# Shaping an antibody Fv against a SUMO protein

We began with an antibody Fv that had no confidently predicted way of sitting on its target, the small ubiquitin-related modifier (SUMO) of Plectus sambesii.

The target: MKCNVIKNLIDQLNKVQISAASQSAPAAAASVATTTIKSGQRSITVKVIDQDGRQIEFQMNYDSKLGRVMTQYAARKGMPVKSLKFSFDGVRVQEEHTPEFFDMEDGDIIEVFHLTEGGCY

The starting design: VH: EVKLEESGGGLVQPGGSMKLSCAASGFTYKRFLINWVRQSPEKGLEWVAEIIAYIDFIAIYYAESVKERFTILRDDSKSSVYLQMNSLRAEDTGIYYCSRNKPSPGVNIDGIMHVWGAGTTVTVSS VL: DIQMTQSPTSLSASVGETVTITCRTSENIYKQLTWYQQKQGKSPQVLVYNYKKLADGVPSRFSGSGSGTQYSLKINSLQPEDFGTYYCQHQFGGGPTFGGGTKLEIK

A model of the two together, with the target as the first chain:
């Protein structure tokens, strides 16, 4: 794959965006019920939907890292994970994030976008 | 040798529900890609749903014609994948196969359906 | 989902003839195409994968070709065991959808 120049650009963009994305993480303010959530025992379904409305559904532990979902999505699509941007409620998803971090519910949607500056196929 | 056996088909009325089973033997159940495929005289082979299982997560994808009505379930203790079918319609009638990719030594999983079961027949008719 | 359009729907040919079946896709599938053969009363079997690679035990009279959104299966010198139904299918991404099939019948 002949993507070296493009990879350098993507790496620079990711470096800048990492610091910006951390500021908009939704505070998982406990909004209502005094529900106790037990980490590691709860499974959740998360949907990843692209710009064309195509989706892949993932079942994972509530406290598992979304980085694994991002990597598998990219592999299934035949794309470098660094060429993709994943977003939940307007917040960029980082590899260390979890459904618990975002206080996700079953069926919640992560949107995925191509980084259009010369992405590799 | 990997073997697949479908079961659970039969006659059901429109609007009804049915659960198909795909029992697997002869493979490591840690990492696999299984598809449900149905066949009718009118449409031939029609992909229905796909499950990709890794140790720490599962990816599932559905055909547009069945999403929100069909659900893939799994039971690791029985080495089985299920297809829960709800709100059945006449056009869901057909032979349902499960199929699996060939085991690979690498991390890549392809969607090539190397292993097929014999199929189980679903008839949606009043 | 990627739409797979297969032609012809049916084809009559004699033993010894050469036939070609085509498969068109609604978007580029980057050569991730598989051909299946199904004999009457049996489950489908992989015939050609990665658009041109023959599955184990498949005779060399079968060949696949194509790129982008257009692919072909060619069968040289048809034999009696080649009659049946042929399906194309992609593995590029999303759902691995099938073409509508081509029934190859003896003339």
């Amino acid at each position: 794959m002949k993507c070296n120049v493009i990879k350098n650009l993507i790496d620079q963009l990711n470096k800048v965006q990492i610091s910006a994305a951390s500021q908009s993480a939704p505070a998982a303010a406990a909004s209502v019920a005094t529900t106790t959530i037990k980490s590691g025992q709860r499974s959740i379904t998360v949907k990843v939907i692209d710009q064309d409305g195509r989706q892949i559904e993932f079942q994972m532990n509530y406290d598992s890292k979304l980085g694994r979902v991002m990597t598998q999505y990219a592999a299934r699509k035949g794309m470098p994970v660094k060429s993709l941007k994943f977003s939940f409620d307007g917040v960029r998803v980082q590899e260390e994030h979890t459904p618990e971090f975002f206080d996700m519910e079953d069926g919640d949607i992560i949107e995925v976008f191509h980084l259009t500056e010369g992405g590799c196929y | 040798e990997v073997k697949l056996e479908e079961s659970g088909g039969g006659l059901v009325q429109p609007g009804g529900s049915m659960k198909l089973s795909c029992a697997a033997s002869g493979f490591t159940y840690k990492r696999f890609l299984i598809n449900w495929v149905r066949q009718s005289p009118e449409k031939g082979l029609e992909w229905v749903a796909e499950i990709i299982a890794y140790i720490d997560f599962i990816a599932i994808y559905y055909a547009e014609s069945v999403k929100e009505r069909f659900t893939i379930l799994r039971d690791d203790s029985k080495s089985s994948v299920y297809l829960q079918m709800n709100s059945l319609r006449a056009e869901d009638t057909g032979i349902y196969y499960c199929s699996r990719n060939k085991p690979s030594p690498g991390v890549n999983i392809d969607g090539i359906m190397h292993v097929w079961g014999a199929g189980t027949t679903v008839t949606v008719s009043s | 989902d990627i739409q797979m359009t297969q032609s012809p729907t049916s084809l009559s040919a004699s033993v010894g003839e050469t036939v070609t079946i085509t498969c068109r896709t609604s978007e580029n599938i980057y050569k991730q195409l598989t051909w299946y053969q199904q004999k009457q009363g049996k489950s489908p079997q992989v015939l050609v994968y990665n658009y041109k690679k023959l599955a184990d035990g498949v005779p060399s009279r079968f060949s696949g070709s194509g790129s982008g959104t257009q692919y072909s299966l060619k069968i040289n010198s048809l034999q009696p065991e080649d009659f049946g139904t042929y399906y194309c299918q992609h593995q590029f991404g999303g759902g691995p959808t099938f073409g509508g099939g081509t029934k190859l019948e003896i003339k």

Structures and outcomes alike were computed, not measured: a prediction model's score for the interface settled each comparison. Binder residues carry a VH or VL label, and all others belong to the target. Numbering runs sequentially along each chain, not by an antibody scheme.

## The third loops of VH and VL

The first mutant combined VH S104L and I109M in CDR-H3, and it outperformed the starting design by a wide margin in silico. The Fv now took a definite pose, yet VH Leu104 had no lasting contact and VH Met109 only grazed Gln17. So little contact could not explain the gain. Both changes were kept, and this mutant became the current lead.

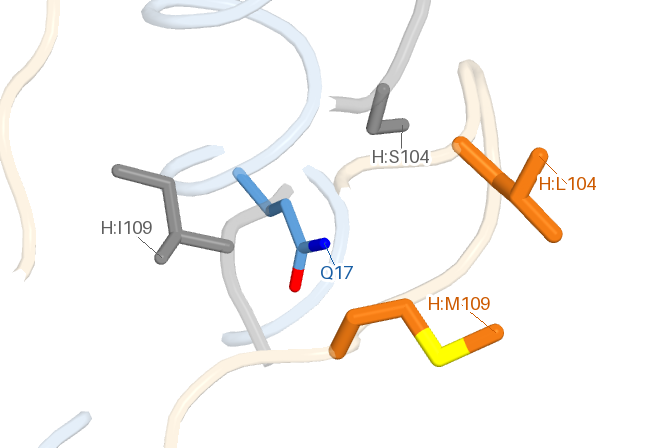
VH S104L and I109M near target Gln17, with the old binder overlaid on the new pose, old side chains gray, new ones orange and target residues blue. These views use one predicted model apiece and draw its polar contacts as dashes; the description keeps to bonds found in a majority of the models.

Next came VL G94L in CDR-L3, which was more likely to bind, by the model. The glycine had offered a hydrogen bond between its backbone and that of Arg76. The leucine packed against Ile56, Arg76 and Lys77. Remember that arginine and lysine have long hydrocarbon stems, which together with an isoleucine probably gave leucine a suitable surface. The pose moved, giving up VH packing on Ala20, Gln23 and Arg76, but the change was carried forward.

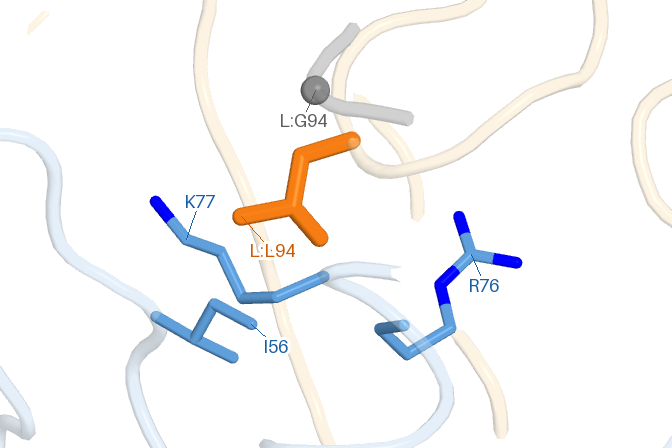
VL G94L with target Ile56, Arg76 and Lys77, the old binder overlaid on the new pose.

## Around the VH loops

With VH T28L and F32W in CDR-H1, the mutant was inferior to the current lead by the score. VH Thr28 had brushed Ala30, and VH Phe32 had rested on target Val32. Neither replacement held a contact. As the Fv shifted, VH Tyr54 reached Ala20 and VH Tyr61 traded Gln55 for Arg76. Larger side chains had made no contacts of their own, and both were dropped.

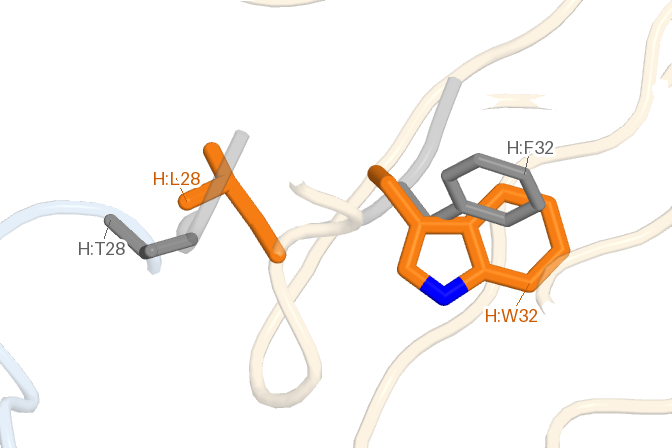
VH T28L and F32W, the old binder overlaid on the new pose, with no target residue in range.

The single change VH N108T in CDR-H3 underperformed badly in silico. The asparagine had only skimmed Asn14, Gln17, Ile18 and Ser19, yet with threonine the model could no longer place the Fv reliably. Threonine branches close to the backbone, so it may have disturbed the loop's shape. Light contact did not mean that a position was free to vary.

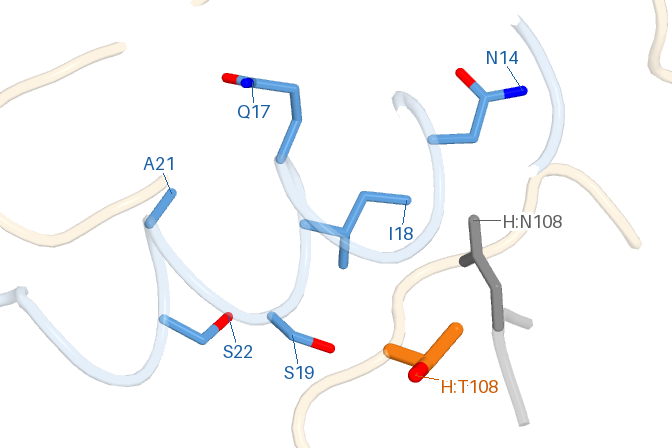
VH N108T beside target Asn14, Gln17, Ile18 and Ser19.

VH G26W and F27L in CDR-H1, together with VH Y54F in CDR-H2, made a mutant much less likely to bind, by the model. VH position 26 stayed out of contact, and VH Leu27 lost the phenylalanine's packing on Val32. In the shifted pose, VH Phe54 still lay against Gln72 but, lacking tyrosine's hydroxyl, no longer hydrogen-bonded to it. Any of the three changes could have been responsible.

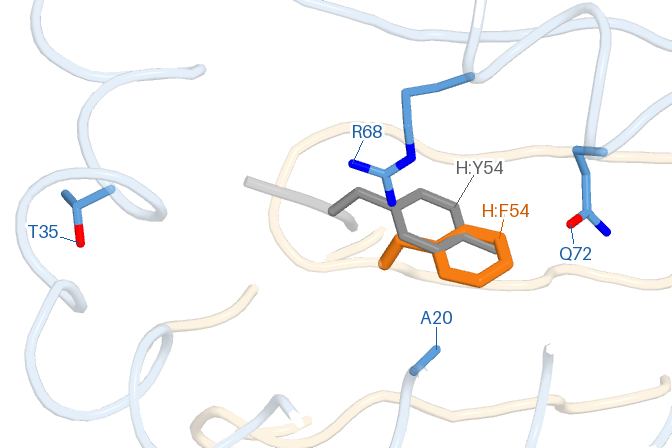
VH Y54F among target Ala20, Thr35, Arg68 and Gln72.

VH L33I, also in CDR-H1, was inferior by the score. Neither isomer kept a contact with the target, and the shifted pose even gained a salt bridge from VH Asp110 to Arg76. The contacts did not account for this loss.

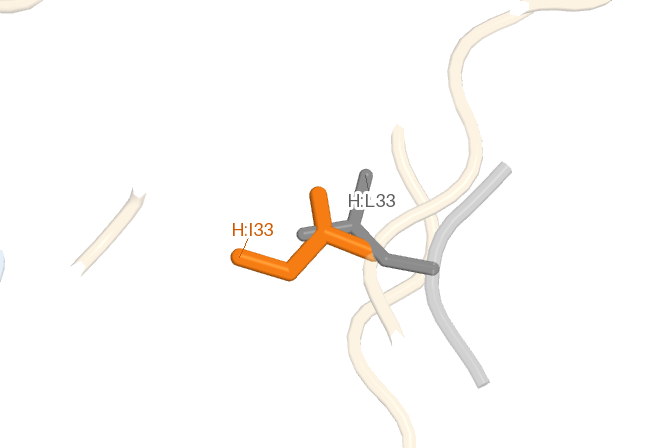
VH L33I, with no target residue near enough to draw.

In the same loop, VH Y29F came out about level in silico. The tyrosine's faint contact with Ser24 disappeared, the pose moved, and VH Asp110 again paired with Arg76. The hydroxyl seemed dispensable, but with nothing gained the current lead stayed.

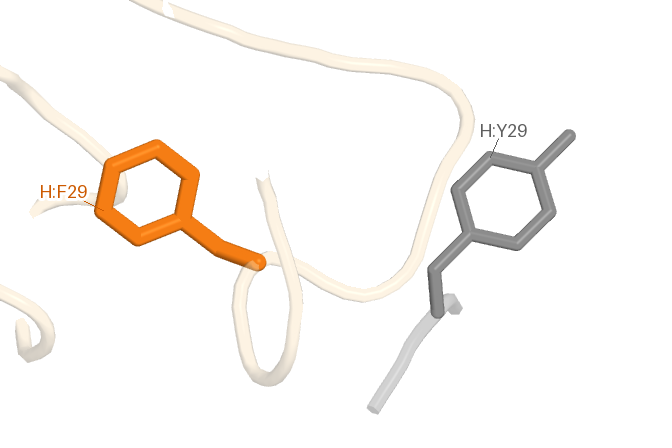
VH Y29F, the old binder overlaid on the new pose, with no target residue nearby.

## CDR-L3 and CDR-H2 along the basic helix

VL G93S in CDR-L3 was far inferior by the score. Glycine had just reached Arg76, whereas serine made a backbone hydrogen bond to it. But the Fv also moved, and packing was lost between VH Asp56 and Arg68 and between VH Tyr61 and Gln55. The local bond may have come at the expense of the wider fit.

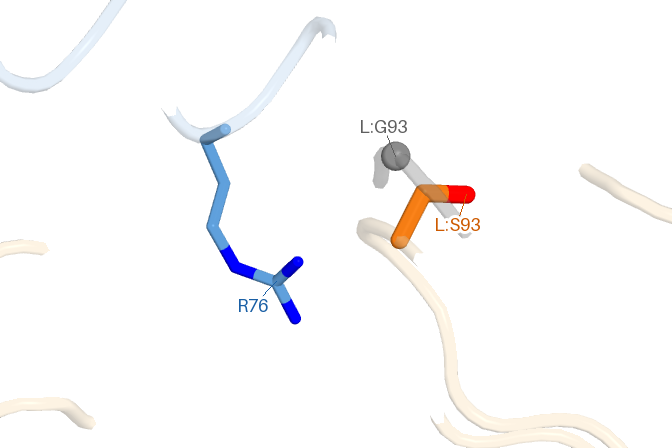
VL G93S next to target Arg76.

A mutant carrying VH Y29F, VH F57Y and VL G93K was much less likely to bind, by the model. No reliable pose remained. In the current lead, VH Phe57 of CDR-H2 nestled among Phe58, Met60, Arg68, Val69 and Gln72, a largely nonpolar site where a hydroxyl might have been hard to bury. VL Lys93, meanwhile, would have put positive charge near Arg76. Both were plausible causes, since VH Y29F alone had been neutral.

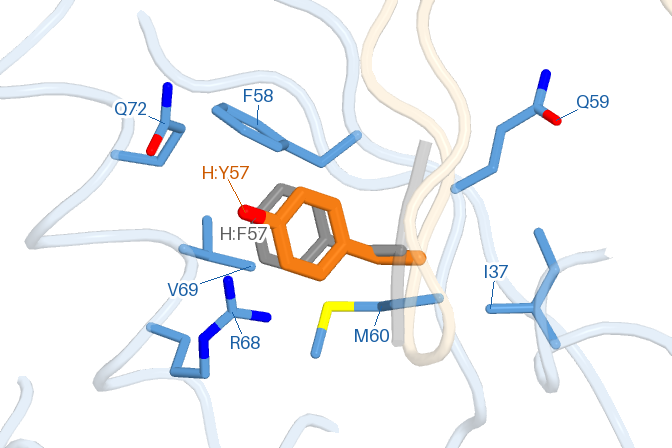
VH F57Y laid onto the earlier pose, among target Phe58, Met60, Arg68, Val69 and Gln72.

VL G93S then returned alongside VH I52G and D56E in CDR-H2, and this mutant roughly tied the current lead by the score. VH Gly52 gave up the isoleucine's packing on Arg76, while VH Glu56 preserved both the packing and the salt bridge with Arg68. VL Ser93 now leaned on Lys77 in a shifted pose. The VH changes apparently offset the serine's cost, although we could not tell which mattered. None was kept.

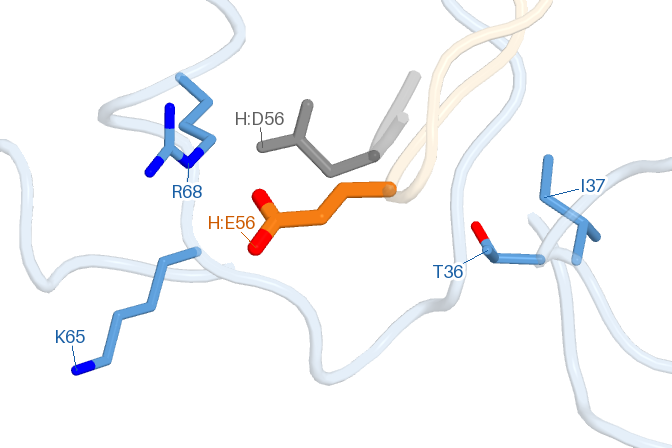
VH D56E with target Thr36, Ile37, Lys65 and Arg68.

Pairing VH I55E in CDR-H2 with VH D110N in CDR-H3 gave a mutant that greatly underperformed in silico. VH Ile55 had lightly touched Thr35 and Thr36, and the glutamate grazed Val32 instead. VH Asn110 just reached Arg76, where the aspartate had lacked a stable partner. The Fv moved and VH Tyr54 lost its hydrogen bond to Gln72, which may have contributed.

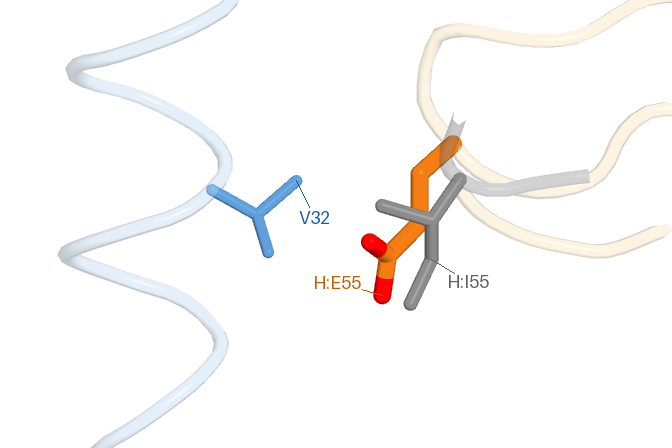
VH I55E near target Val32, the old binder overlaid on the new pose.

## The rim of the interface

VH R31N in CDR-H1, VH V107E in CDR-H3 and VL P96F in CDR-L3 were together superior by the score. The two VH positions lost their glancing contacts with Gln17 and Ile18, respectively, while VL Phe96 brushed Arg76, which the proline had not. In the adjusted pose, VL Gly93 gained a backbone hydrogen bond to Arg76. Better seating of CDR-L3 could have helped, as could a more negative binder facing a basic site. All three changes entered the current lead.

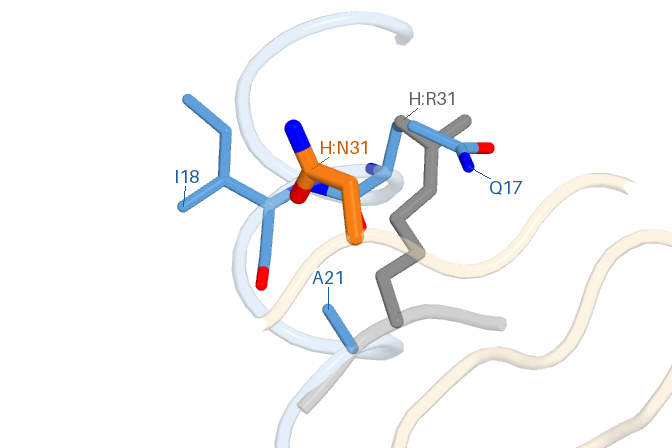
VH R31N near target Gln17, Ile18 and Ala21, the old binder overlaid on the new pose.

On that background, VH L33I with VH I55P was about as likely to bind, by the model. VH position 33 again stayed clear of the target, while VH Pro55 picked up faint contacts with Thr36 and Arg68. As the pose moved, VH Tyr61 left Gln55 to pack and hydrogen-bond with Arg76, and VL Gly93 lost its bond there. Gains and losses perhaps cancelled, and the current lead stood.

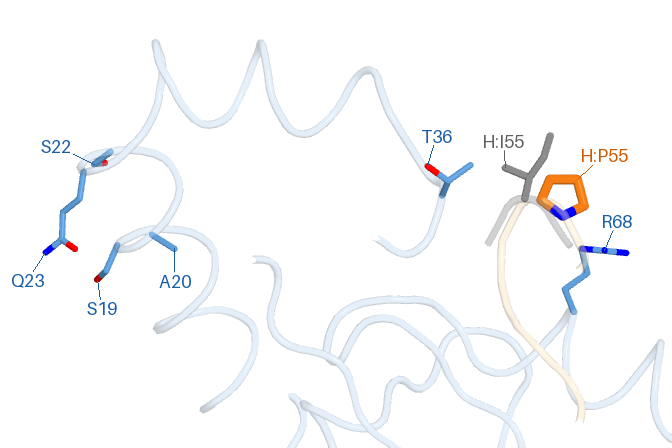
VH I55P with target residues including Thr36 and Arg68.

## CDR-H2, CDR-L3 and the surfaces they faced

VH Y54Q and I58E, both in CDR-H2, were far inferior by the score. VH Tyr54 had packed against Gln72 and hydrogen-bonded to it, and VH Ile58 had paired backbone to backbone with Gln59 on a target strand. The mutant had no dependable pose. Glutamate favors an extended backbone less than isoleucine does, so it may have upset that pairing, but its effect could not be separated from the loss of the ring.

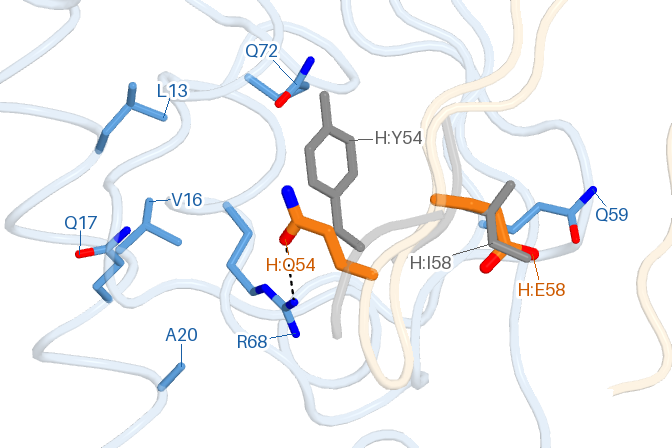
VH Y54Q and I58E with target residues including Gln59, Arg68 and Gln72.

VH Y54D, combined with VL F92G and L94D in CDR-L3, performed on a par with the current lead in silico. VH Asp54 exchanged Gln72 for a salt bridge with Arg68. VL Asp94 replaced the leucine's packing with salt bridges to Arg54 and Lys77 and still made a backbone hydrogen bond to Arg76, which VL Gly92 now grazed.

The shifted Fv added contacts with Arg68, Ala75 and Arg76, but lost packing on Met60 and Gln55 and the backbone bond from VH Ile60 to Glu57. Acids seemed to suit these basic residues, while the hold on the strand loosened. The changes were not kept.

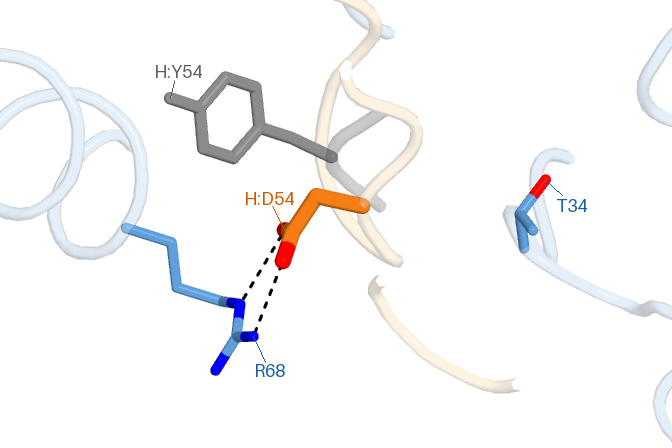
VH Y54D near target Thr34 and Arg68, the old binder overlaid on the new pose.

VL G93S, tried alone on the updated current lead, underperformed heavily in silico. This time glycine held the backbone hydrogen bond to Arg76, and serine reduced it to a passing touch. VH Tyr61 again left Gln55 as the pose moved, now for Gln72 and Arg76. Serine alone had thus been costly whether it made that bond or lost it, suggesting that glycine's small size or flexibility mattered unless other changes compensated.

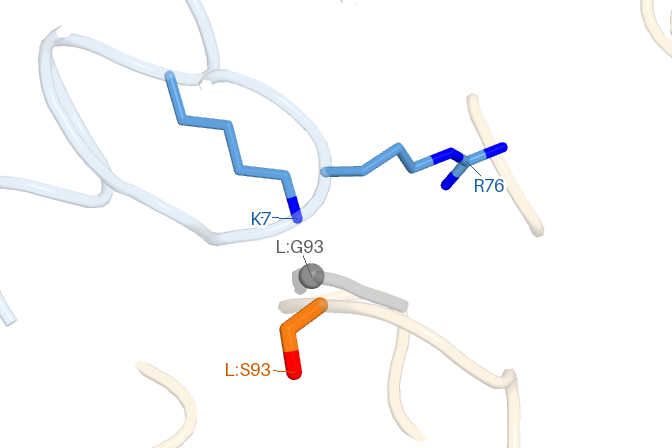
VL G93S with target Lys7 and Arg76.

VH F32P in CDR-H1 and VH A53L in CDR-H2 produced a mutant more likely to bind, by the model. Neither position had a persistent contact in the current lead. Now VH Pro32 lay against Lys15, while VH Leu53 packed on Val16 and Thr35 and bonded backbone to backbone with Val16. In the new pose, VH Tyr54 gained a hydrogen bond to Asp11 and packing on Asn14, and VH Ile58 met Ile37. Together the changes appeared to draw more of the target's N-terminal region into the interface, and both were kept.

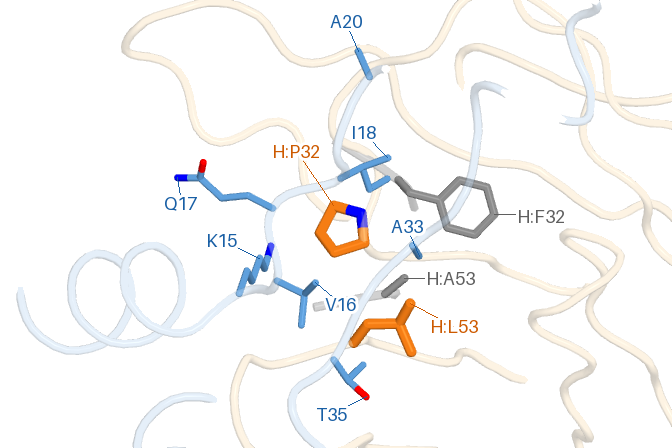
VH A53L and F32P with target residues including Lys15, Val16 and Thr35.

## The whole interface

That mutant was the best overall, far superior to the start by the score and with a confidently predicted interface. It carried VH R31N, F32P, A53L, S104L, V107E and I109M, plus VL G94L and P96F.

The final design: VH: EVKLEESGGGLVQPGGSMKLSCAASGFTYKNPLINWVRQSPEKGLEWVAEIILYIDFIAIYYAESVKERFTILRDDSKSSVYLQMNSLRAEDTGIYYCSRNKPLPGENMDGIMHVWGAGTTVTVSS VL: DIQMTQSPTSLSASVGETVTITCRTSENIYKQLTWYQQKQGKSPQVLVYNYKKLADGVPSRFSGSGSGTQYSLKINSLQPEDFGTYYCQHQFGLGFTFGGGTKLEIK

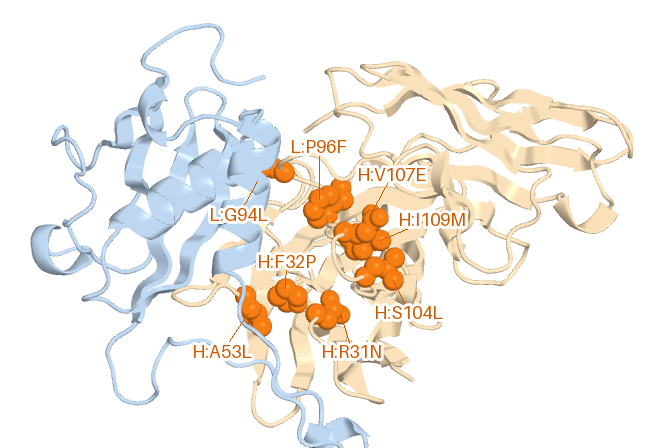
The final complex, with the target pale blue, the binder pale orange and side chains that differ from the start as orange spheres.

So what did this target want? The predictions favored an interface centered on CDR-H2. Aromatic VH Phe57 filled the site between strand and helix, an acid at VH position 56 met Arg68, and the backbones of VH Ile58 and framework VH Ile60 paired with Gln59 and Glu57. Framework aromatics VH Tyr61 and VH Tyr62 covered the same strand.

Toward the target's N-terminus, the model favored nonpolar VH Pro32 and VH Leu53 as a pair, with VH Tyr54 supplying a ring and a hydroxyl and VH Ile55 supplying backbone bonds. Polar VH Asn108 bonded to Gln12, and acidic VH Asp110 paired with Lys15. Around Arg76, the favored arrangement combined acidic VH Glu50, small VL Gly93 and hydrophobic VL Leu94.

The predictions argued against VH N108T, and against VL G93S or VH L33I on their own. Extra bulk at VH positions 26, 28 and 32, a hydroxyl at VH position 57 and glutamate at VH positions 55 or 58 were suspect too, though tested only in combination. Added salt bridges were not enough: the model favored new packing that left the strand contacts in place.